# Designing a nanobody against *Streptomyces regalis* L-2,4-diaminobutyric acid acetyltransferase

The nanobody covers a patch on the acetyltransferase where the first β-strand, rich in basic residues, runs beside a loop and a helix. The strand offers positive charge and an exposed backbone edge; the loop and helix add small, nonpolar and aromatic surfaces. Both the structures and the binding changes below come from a prediction model, and nothing here was measured in the lab.

Target sequence (possibly one domain of the protein): MKARLRHPHVQDGAAVWGLARDVGLADLDPSYSYLMWCRDFAATSVVARPTDGGAPLGFVTGYRRPEAADTLFVRQVAVARAARDQGLELAMLEWLAGNVPDLRYVETTVTPDDEPAARLFSAFAAANHGQPHRHALFAPDQFPDSHEPEILFRIRL

Starting nanobody: QVQLVESGGGVVQTGDSLMLSCTVSGHTSNIDRIGWFRQTPRKQREFVAAIYVDNGGTIYGNSVKGRFTVSRDNAKNMVYLRMNSLKPEDTAVYFCAVLLDVVLGESESEIKNYWGQGTQVTVSS

Modelled complex:
Amino acid sequence: MKARLRHPHVQDGAAVWGLARDVGLADLDPSYSYLMWCRDFAATSVVARPTDGGAPLGFVTGYRRPEAADTLFVRQVAVARAARDQGLELAMLEWLAGNVPDLRYVETTVTPDDEPAARLFSAFAAANHGQPHRHALFAPDQFPDSHEPEILFRIRL
Amino acid sequence: QVQLVESGGGVVQTGDSLMLSCTVSGHTSNIDRIGWFRQTPRKQREFVAAIYVDNGGTIYGNSVKGRFTVSRDNAKNMVYLRMNSLKPEDTAVYFCAVLLDVVLGESESEIKNYWGQGTQVTVSS
């Protein structure tokens, strides 16, 4: 299968939301949020589609940190069931590293029970000849609504 | 499978125009876009301009919008970069590139791109 990776447009927002809903993302946002991601954060996000057309196979939403312009923060990664276990998540992260200018770091947060995310970002770090630098970013007591800690994974490119 | 040869680089003055050419030879079936990147010795490679092969649309880096134009001659297998109103900051090695779609289903899915060897553009103040 061939996938075409491109920065999204706002017109992708509905389909991106549909993919996020269909794969059961635990942190699914309202559809409004995906319109915002695909409009205002298009240059730091990516959508993968089959080369012969059709629904998205995957996406990554991210933004350049306002306080650290050399750092891309990855908010969500999602892959359709039909494209699962084919390396698309890693390909999308590597695509962003090569298609978002002036990056030195990629960051994300991972909860302790999210082993697939931990494996993905460790593989991304290994592809960049390193390991994730990890530390607790948000403690449970910072959340008003019972939340696991969020562990920062920081990856030098 | 794909070879890229840039030409047209040189030394020019601020405000001048220059046109770079790229001959694209060989074949692959998964080309997304063809375009231009540039690099100075101490910076990451910067995107300049590209053409999407499926619809002919063009895209430009913010630093070159309005000054540079990318175009393609399919009959001659050529891609061009017309650079107007050149500034010293445009001094770089310019690379032609073929950027591919991702091939899924391998144990390692890689983004494979083809690059030329580059042509130097130097803009004097």
């Amino acid at each position: 299968m061939k996938a075409r990776l491109r920065h999204p447009h706002v017109q992708d927002g509905a389909a991106v939301w549909g993919l996020a809903r269909d794969v059961g993302l635990a942190d699914l946002d309202p559809s409004y949020s995906y319109l915002m991601w695909c409009r205002d954060f298009a240059a730091t996000s990516v959508v993968a589609r089959p080369t012969d057309g059709g629904a998205p196979l995957g996406f990554v939403t991210g933004y350049r940190r306002p306080e650290a312009a050399d750092t891309l923060f990855v908010r969500q990664v999602a892959v359709a069931r039909a494209a699962r276990d084919q390396g698309l998540e890693l390909a999308m992260l590597e695509w962003l590293a090569g298609n978002v200018p002036d990056l030195r770091y990629v960051e994300t947060t991972v909860t302790p029970d999210d082993e697939p995310a931990a494996r993905l970002f460790s593989a991304f770090a290994a592809a960049n000849h390193g390991q994730p630098h990890r530390h607790a970013l948000f403690a449970p007591d910072q959340f008003p609504d019972s939340h696991e800690p969020e562990i920062l994974f920081r990856i030098r490119l | 499978q794909v070879q890229l040869v840039e030409s047209g680089g040189g030394v020019v003055q601020t405000g001048d125009s220059l046109m770079l050419s790229c001959t694209v030879s060989g074949h692959t079936s998964n080309i997304d876009r063809i375009g231009w990147f540039r690099q100075t010795p101490r910076k990451q490679r910067e995107f300049v301009a590209a053409i999407y092969v499926d619809n002919g649309g063009t895209i430009y880096g913010n630093s070159v919008k309005g000054r540079f134009t990318v175009s393609r001659d399919n009959a001659k297998n050529m891609v061009y970069l017309r650079m107007n109103s050149l500034k010293p900051e445009d001094t770089a090695v310019y690379f032609c590139a073929v950027l591919l779609d991702v091939v899924l289903g391998e144990s390692e899915s890689e983004i494979k791109n083809y690059w030329g060897q580059g042509t130097q553009v130097t803009v004097s103040s």

Nanobody residues are numbered sequentially, not by an antibody scheme. In the starting model, D32 (CDR1), D54 (CDR2) and D101 (CDR3) face the target's arginines: D32 and D54 form salt bridges with R4 and R6, and D101 with R4. In CDR3, V102 and L104 pair backbone to backbone with the target's A3 and M1, while I111 rests against E94 and W95 on the helix.

## E108G and S109A

Both mutations sit in CDR3. E108 has no lasting contact with the target. The S109 side chain hydrogen-bonds to the backbone of the target's Q86 and lies against G87.

Together they are predicted to be beneficial, and this mutant becomes the best design so far. G108 only grazes Q86 and G87. A109 stays against G87 and pairs with Q86 through its backbone, though I111 loses its contact with W95. Less side chain may let the loop sit closer, but the two effects cannot be separated.

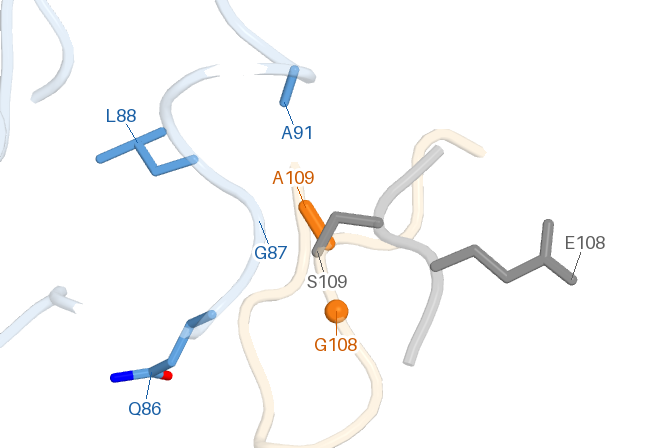
Close-up of E108G and S109A, with old side chains in gray, new ones in orange and the target's Q86, G87, L88 and A91 in blue. Throughout, dashed lines are the polar contacts of just the one model drawn; only those that persist from model to model count as bonds in the text.

## D101L

D101, in CDR3, lies against the target's R4 and T51 and forms a salt bridge with R4. Leucine keeps the bulk but removes the charge.

The mutation is predicted to be neutral, so D101 stays in the best design so far. L101 still rests against R4 and T51, and N30 gains a hydrogen bond to K2. Nonpolar contact probably offsets the lost charge pair.

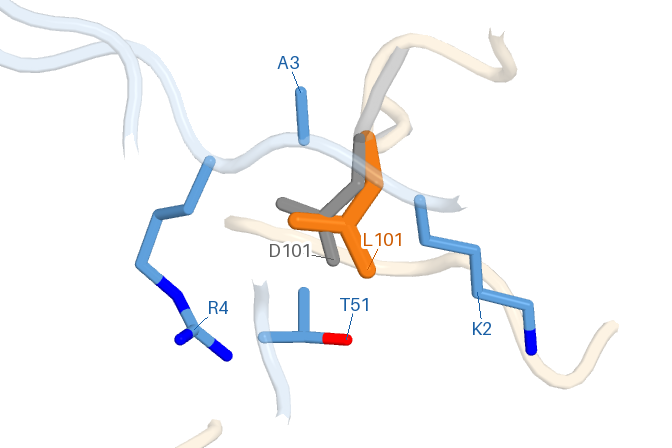
Close-up of D101L beside the target's K2, A3, R4 and T51.

## G108P

This mutant changes the new glycine in CDR3, which only grazes the target's Q86 and G87, to proline.

Predicted affinity is lower, and G108 is retained. P108 grazes the same two residues, while V102 and I111 even gain contacts with A91 and W95. The contacts therefore don't explain the drop; proline's rigidity may strain the loop.

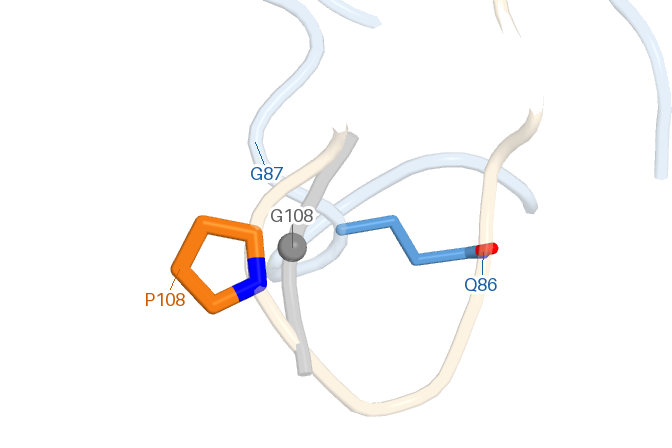
Close-up of G108P beside the target's Q86 and G87.

## N30D and D101L

Here D101L returns, joined by N30D in CDR1. N30 rests against the target's K2; D101 has the R4 salt bridge and the contacts with R4 and T51 described above.

The pair is predicted to be beneficial, and both mutations are carried forward. D30 stays against K2 and adds a salt bridge with it, while S29 loses its hydrogen bond to K2. L101 keeps its contacts with R4 and T51. Since D101L alone is neutral, the gain points to N30D, at least alongside L101: a negative charge suits a lysine neighbor.

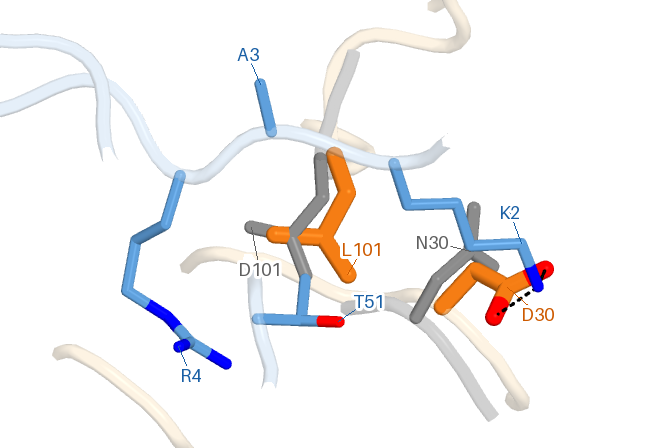
Close-up of N30D and D101L beside the target's K2, A3, R4 and T51.

## G108Q and A109V

Both CDR3 positions get larger side chains. Before the change, G108 grazes the target's Q86 and G87, and A109 lies against G87.

The double mutant is predicted to be strongly deleterious, and the best design so far is unchanged. The model no longer places the nanobody with confidence, so there are no new contacts to interpret. Added bulk close to G87 may be the problem, but the pair doesn't show which mutation matters.

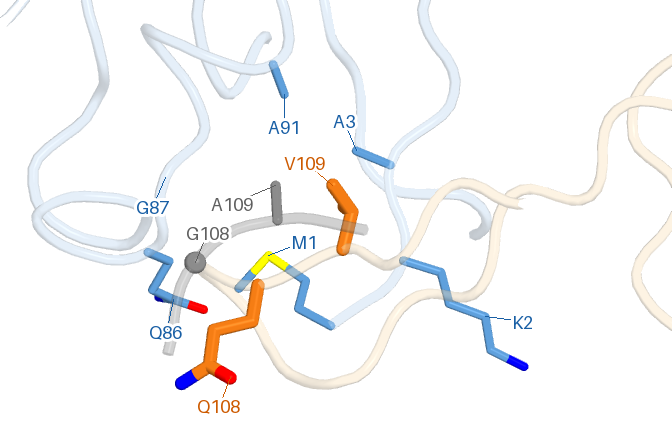
Close-up of G108Q and A109V, with the mutant laid onto the earlier design's pose, beside the target's M1, K2, A3, Q86, G87 and A91.

## L104Q

L104, in CDR3, pairs with the backbone of the target's M1, and its side chain lies among M1, A3, Q86 and L88. Glutamine is similar in length but polar.

Predicted affinity is far lower, so L104 stays. The model finds no reliable placement for this mutant. A polar group is probably a poor match for this largely nonpolar spot.

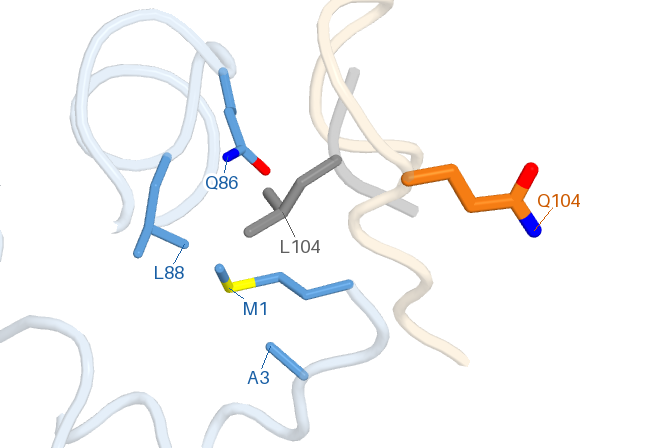
Close-up of L104Q beside the target's M1, A3, Q86 and L88.

## L101S

L101, now part of the best design so far, rests against the target's R4 and T51. Serine is smaller and polar.

The mutation is predicted to be deleterious and is dropped. S101 makes only slight contact with A3 and T51 and no longer reaches R4. The short side chain probably gives up too much contact.

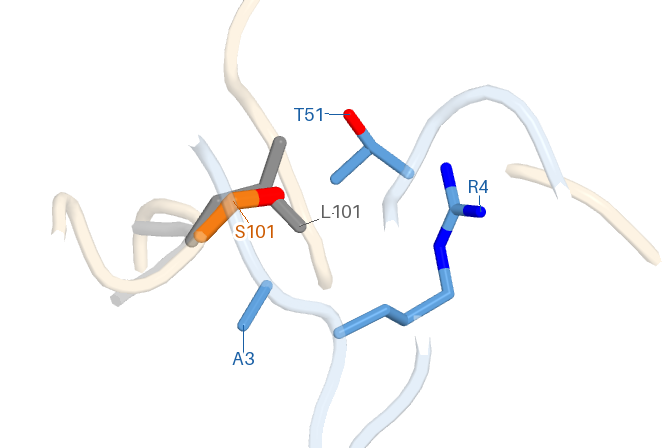
Close-up of L101S beside the target's A3, R4 and T51.

## R33L and E106R

R33, in CDR1, hydrogen-bonds to the target's N99. E106, in CDR3, has only marginal contact with D85. One mutation removes a positive charge and the other reverses a negative one.

This mutant is predicted to be strongly deleterious, and neither change is kept. Its pose is too uncertain to give contacts for L33 or R106, so the model shows neither a cause nor which mutation is responsible.

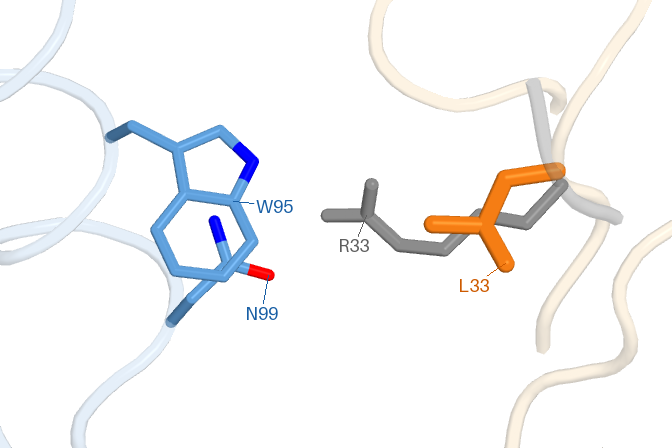
Close-up of R33L, with the mutant laid onto the earlier design's pose, beside the target's W95 and N99.

## L104P

Position 104 is changed again, this time to proline. L104 still has its backbone pairing with the target's M1 and its contacts with M1, A3, Q86 and L88.

The mutation is predicted to be strongly deleterious, so leucine remains. Again the modelled complex has no dependable pose. Proline is rigid and lacks a backbone N–H, so it may disrupt the pairing along the strand.

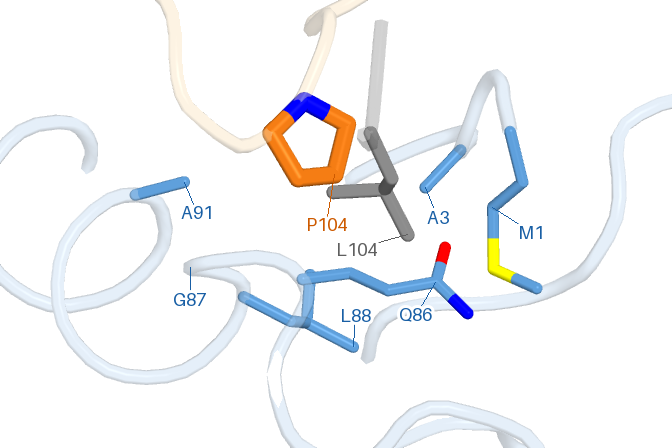
Close-up of L104P beside the target's M1, A3, Q86, G87, L88 and A91.

## N113R

N113 lies near the end of CDR3 and has no lasting contact with the target. Arginine is longer and positively charged.

Predicted affinity is higher, and R113 joins the best design so far. Its side chain hydrogen-bonds to the backbone of the target's G98. Elsewhere, the G105 backbone bonds to Q86 and I111 rests against E94 and W95, while L104 loses contact with A3. The longer side chain likely reaches a part of the helix that asparagine cannot.

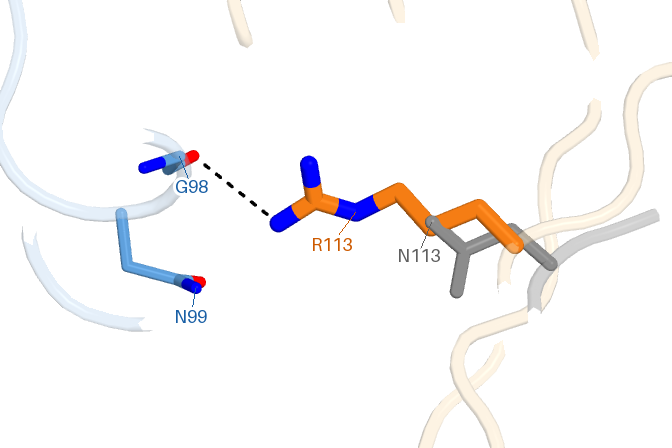
Close-up of N113R beside the target's G98 and N99.

## D54A

D54, in CDR2, lies against the target's R4 and forms salt bridges with R4 and R6. Alanine removes both the charge and most of the side chain.

The mutation is predicted to be strongly deleterious, and D54 is retained. No confident placement survives in the model. Losing a negative charge that faces two arginines is the likely reason.

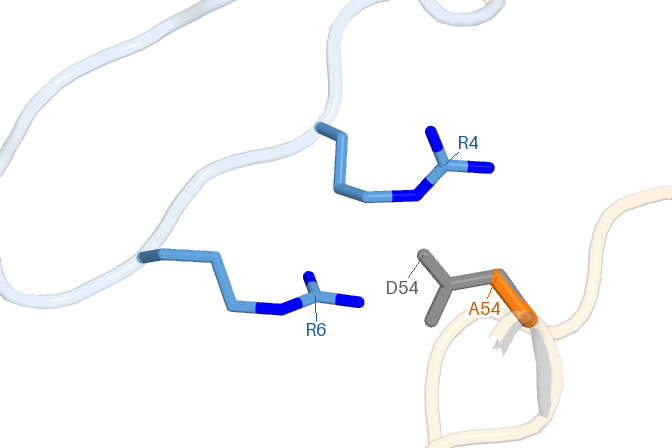
Close-up of D54A, with the mutant laid onto the earlier design's pose, beside the target's R4 and R6.

## G108F

G108 now grazes only the target's Q86. Phenylalanine puts a large aromatic ring at this CDR3 position.

The mutation is predicted to be neutral, and glycine stays. F108 does lie against Q86 and G87, and L101 gains contact with K2. The extra contact brings no predicted gain, and the model doesn't show why.

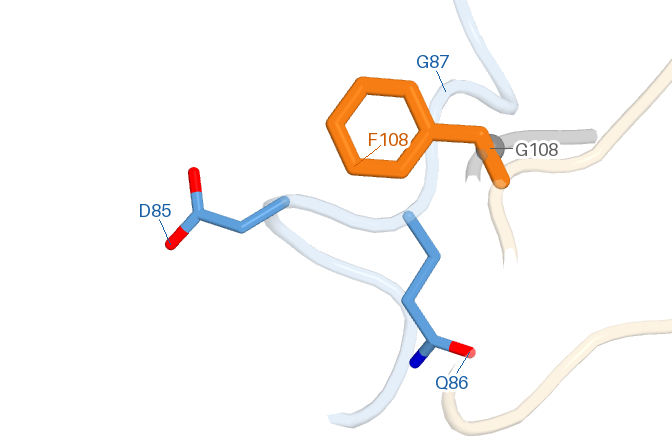
Close-up of G108F beside the target's D85, Q86 and G87.

## Y52L

Y52, in CDR2, rests against the target's R6. Leucine is smaller and has neither the ring nor the hydroxyl.

This mutant is predicted to be beneficial, and L52 is carried forward. It still rests against R6. R33, however, loses its hydrogen bond to N99 and now sits near R6, a like charge. These contacts don't explain the gain.

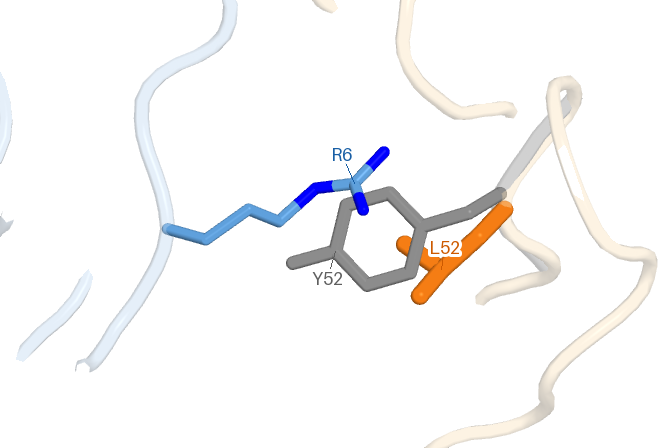
Close-up of Y52L beside the target's R6.

## L101T and R113N

L101 rests against the target's R4 and T51, while R113 now only skims G98 and N99. The first mutation brings in a smaller, polar side chain; the second restores the original asparagine.

Predicted affinity is far lower, and both positions stay as they were. T101 keeps T51 but loses R4, and N113 has no lasting contact. Lost reach at both sites may contribute, but their shares can't be separated.

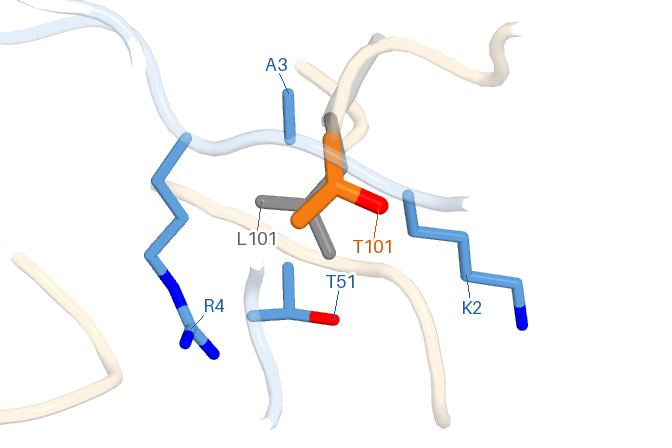
Close-up of L101T beside the target's K2, A3, R4 and T51.

## R33I and A109S

R33 sits near the target's R6, with like charges close together. A109 lies against G87 and pairs with Q86 through its backbone. This mutant makes position 33 nonpolar and restores the original serine at 109.

The pair is predicted to be strongly deleterious, and neither mutation is adopted. The modelled pose is unreliable. Removing a like charge near R6 might seem helpful, so the contacts leave this result unexplained.

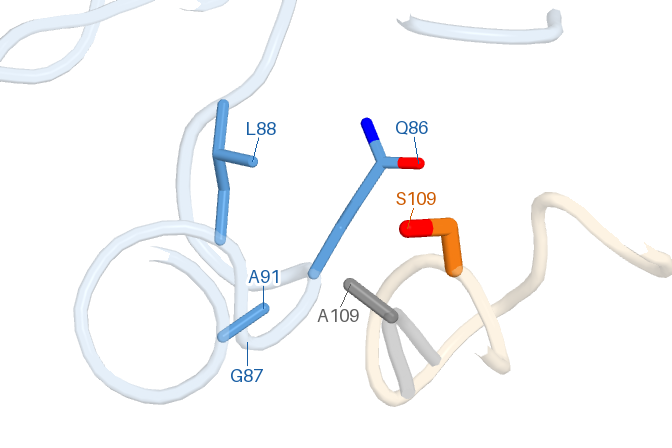
Close-up of A109S, with the mutant laid onto the earlier design's pose, beside the target's Q86, G87, L88 and A91.

## The best design overall

The best design is the Y52L mutant, which carries N30D, Y52L, D101L, E108G, S109A and N113R. Its predicted affinity is far higher than that of the starting nanobody, and its modelled interface is confident.

Best nanobody: QVQLVESGGGVVQTGDSLMLSCTVSGHTSDIDRIGWFRQTPRKQREFVAAILVDNGGTIYGNSVKGRFTVSRDNAKNMVYLRMNSLKPEDTAVYFCAVLLLVVLGESGAEIKRYWGQGTQVTVSS

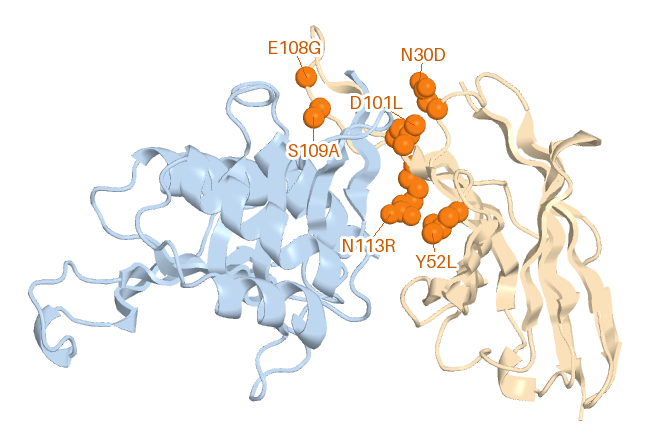
The whole complex, with the target in pale blue, the nanobody in pale orange and the side chains that differ from the start as orange spheres.

## What this target wants from a binder

The predictions favor negative charge opposite the target's basic strand. D54 is the best-supported case, facing R4 and R6; D32 makes similar salt bridges but is never varied. D30 suits K2, with the caveat that it is tested only alongside L101.

At 101, contact with R4 and T51 seems to matter more than charge: aspartate and leucine score alike, while serine is worse. Threonine also fares badly, though only alongside R113N. At 104, keep leucine, since both a polar and a rigid replacement fail beside M1, Q86 and L88. At 52, leucine is favored over tyrosine against R6.

Near Q86 and G87, glycine at 108 works and phenylalanine adds nothing, while proline is best avoided. Alanine at 109 is a reasonable choice, but every test there includes a second mutation. A long, polar arginine at 113 is favored near G98. Keep R33 too, cautiously: both nonpolar replacements fail, but each comes with another change.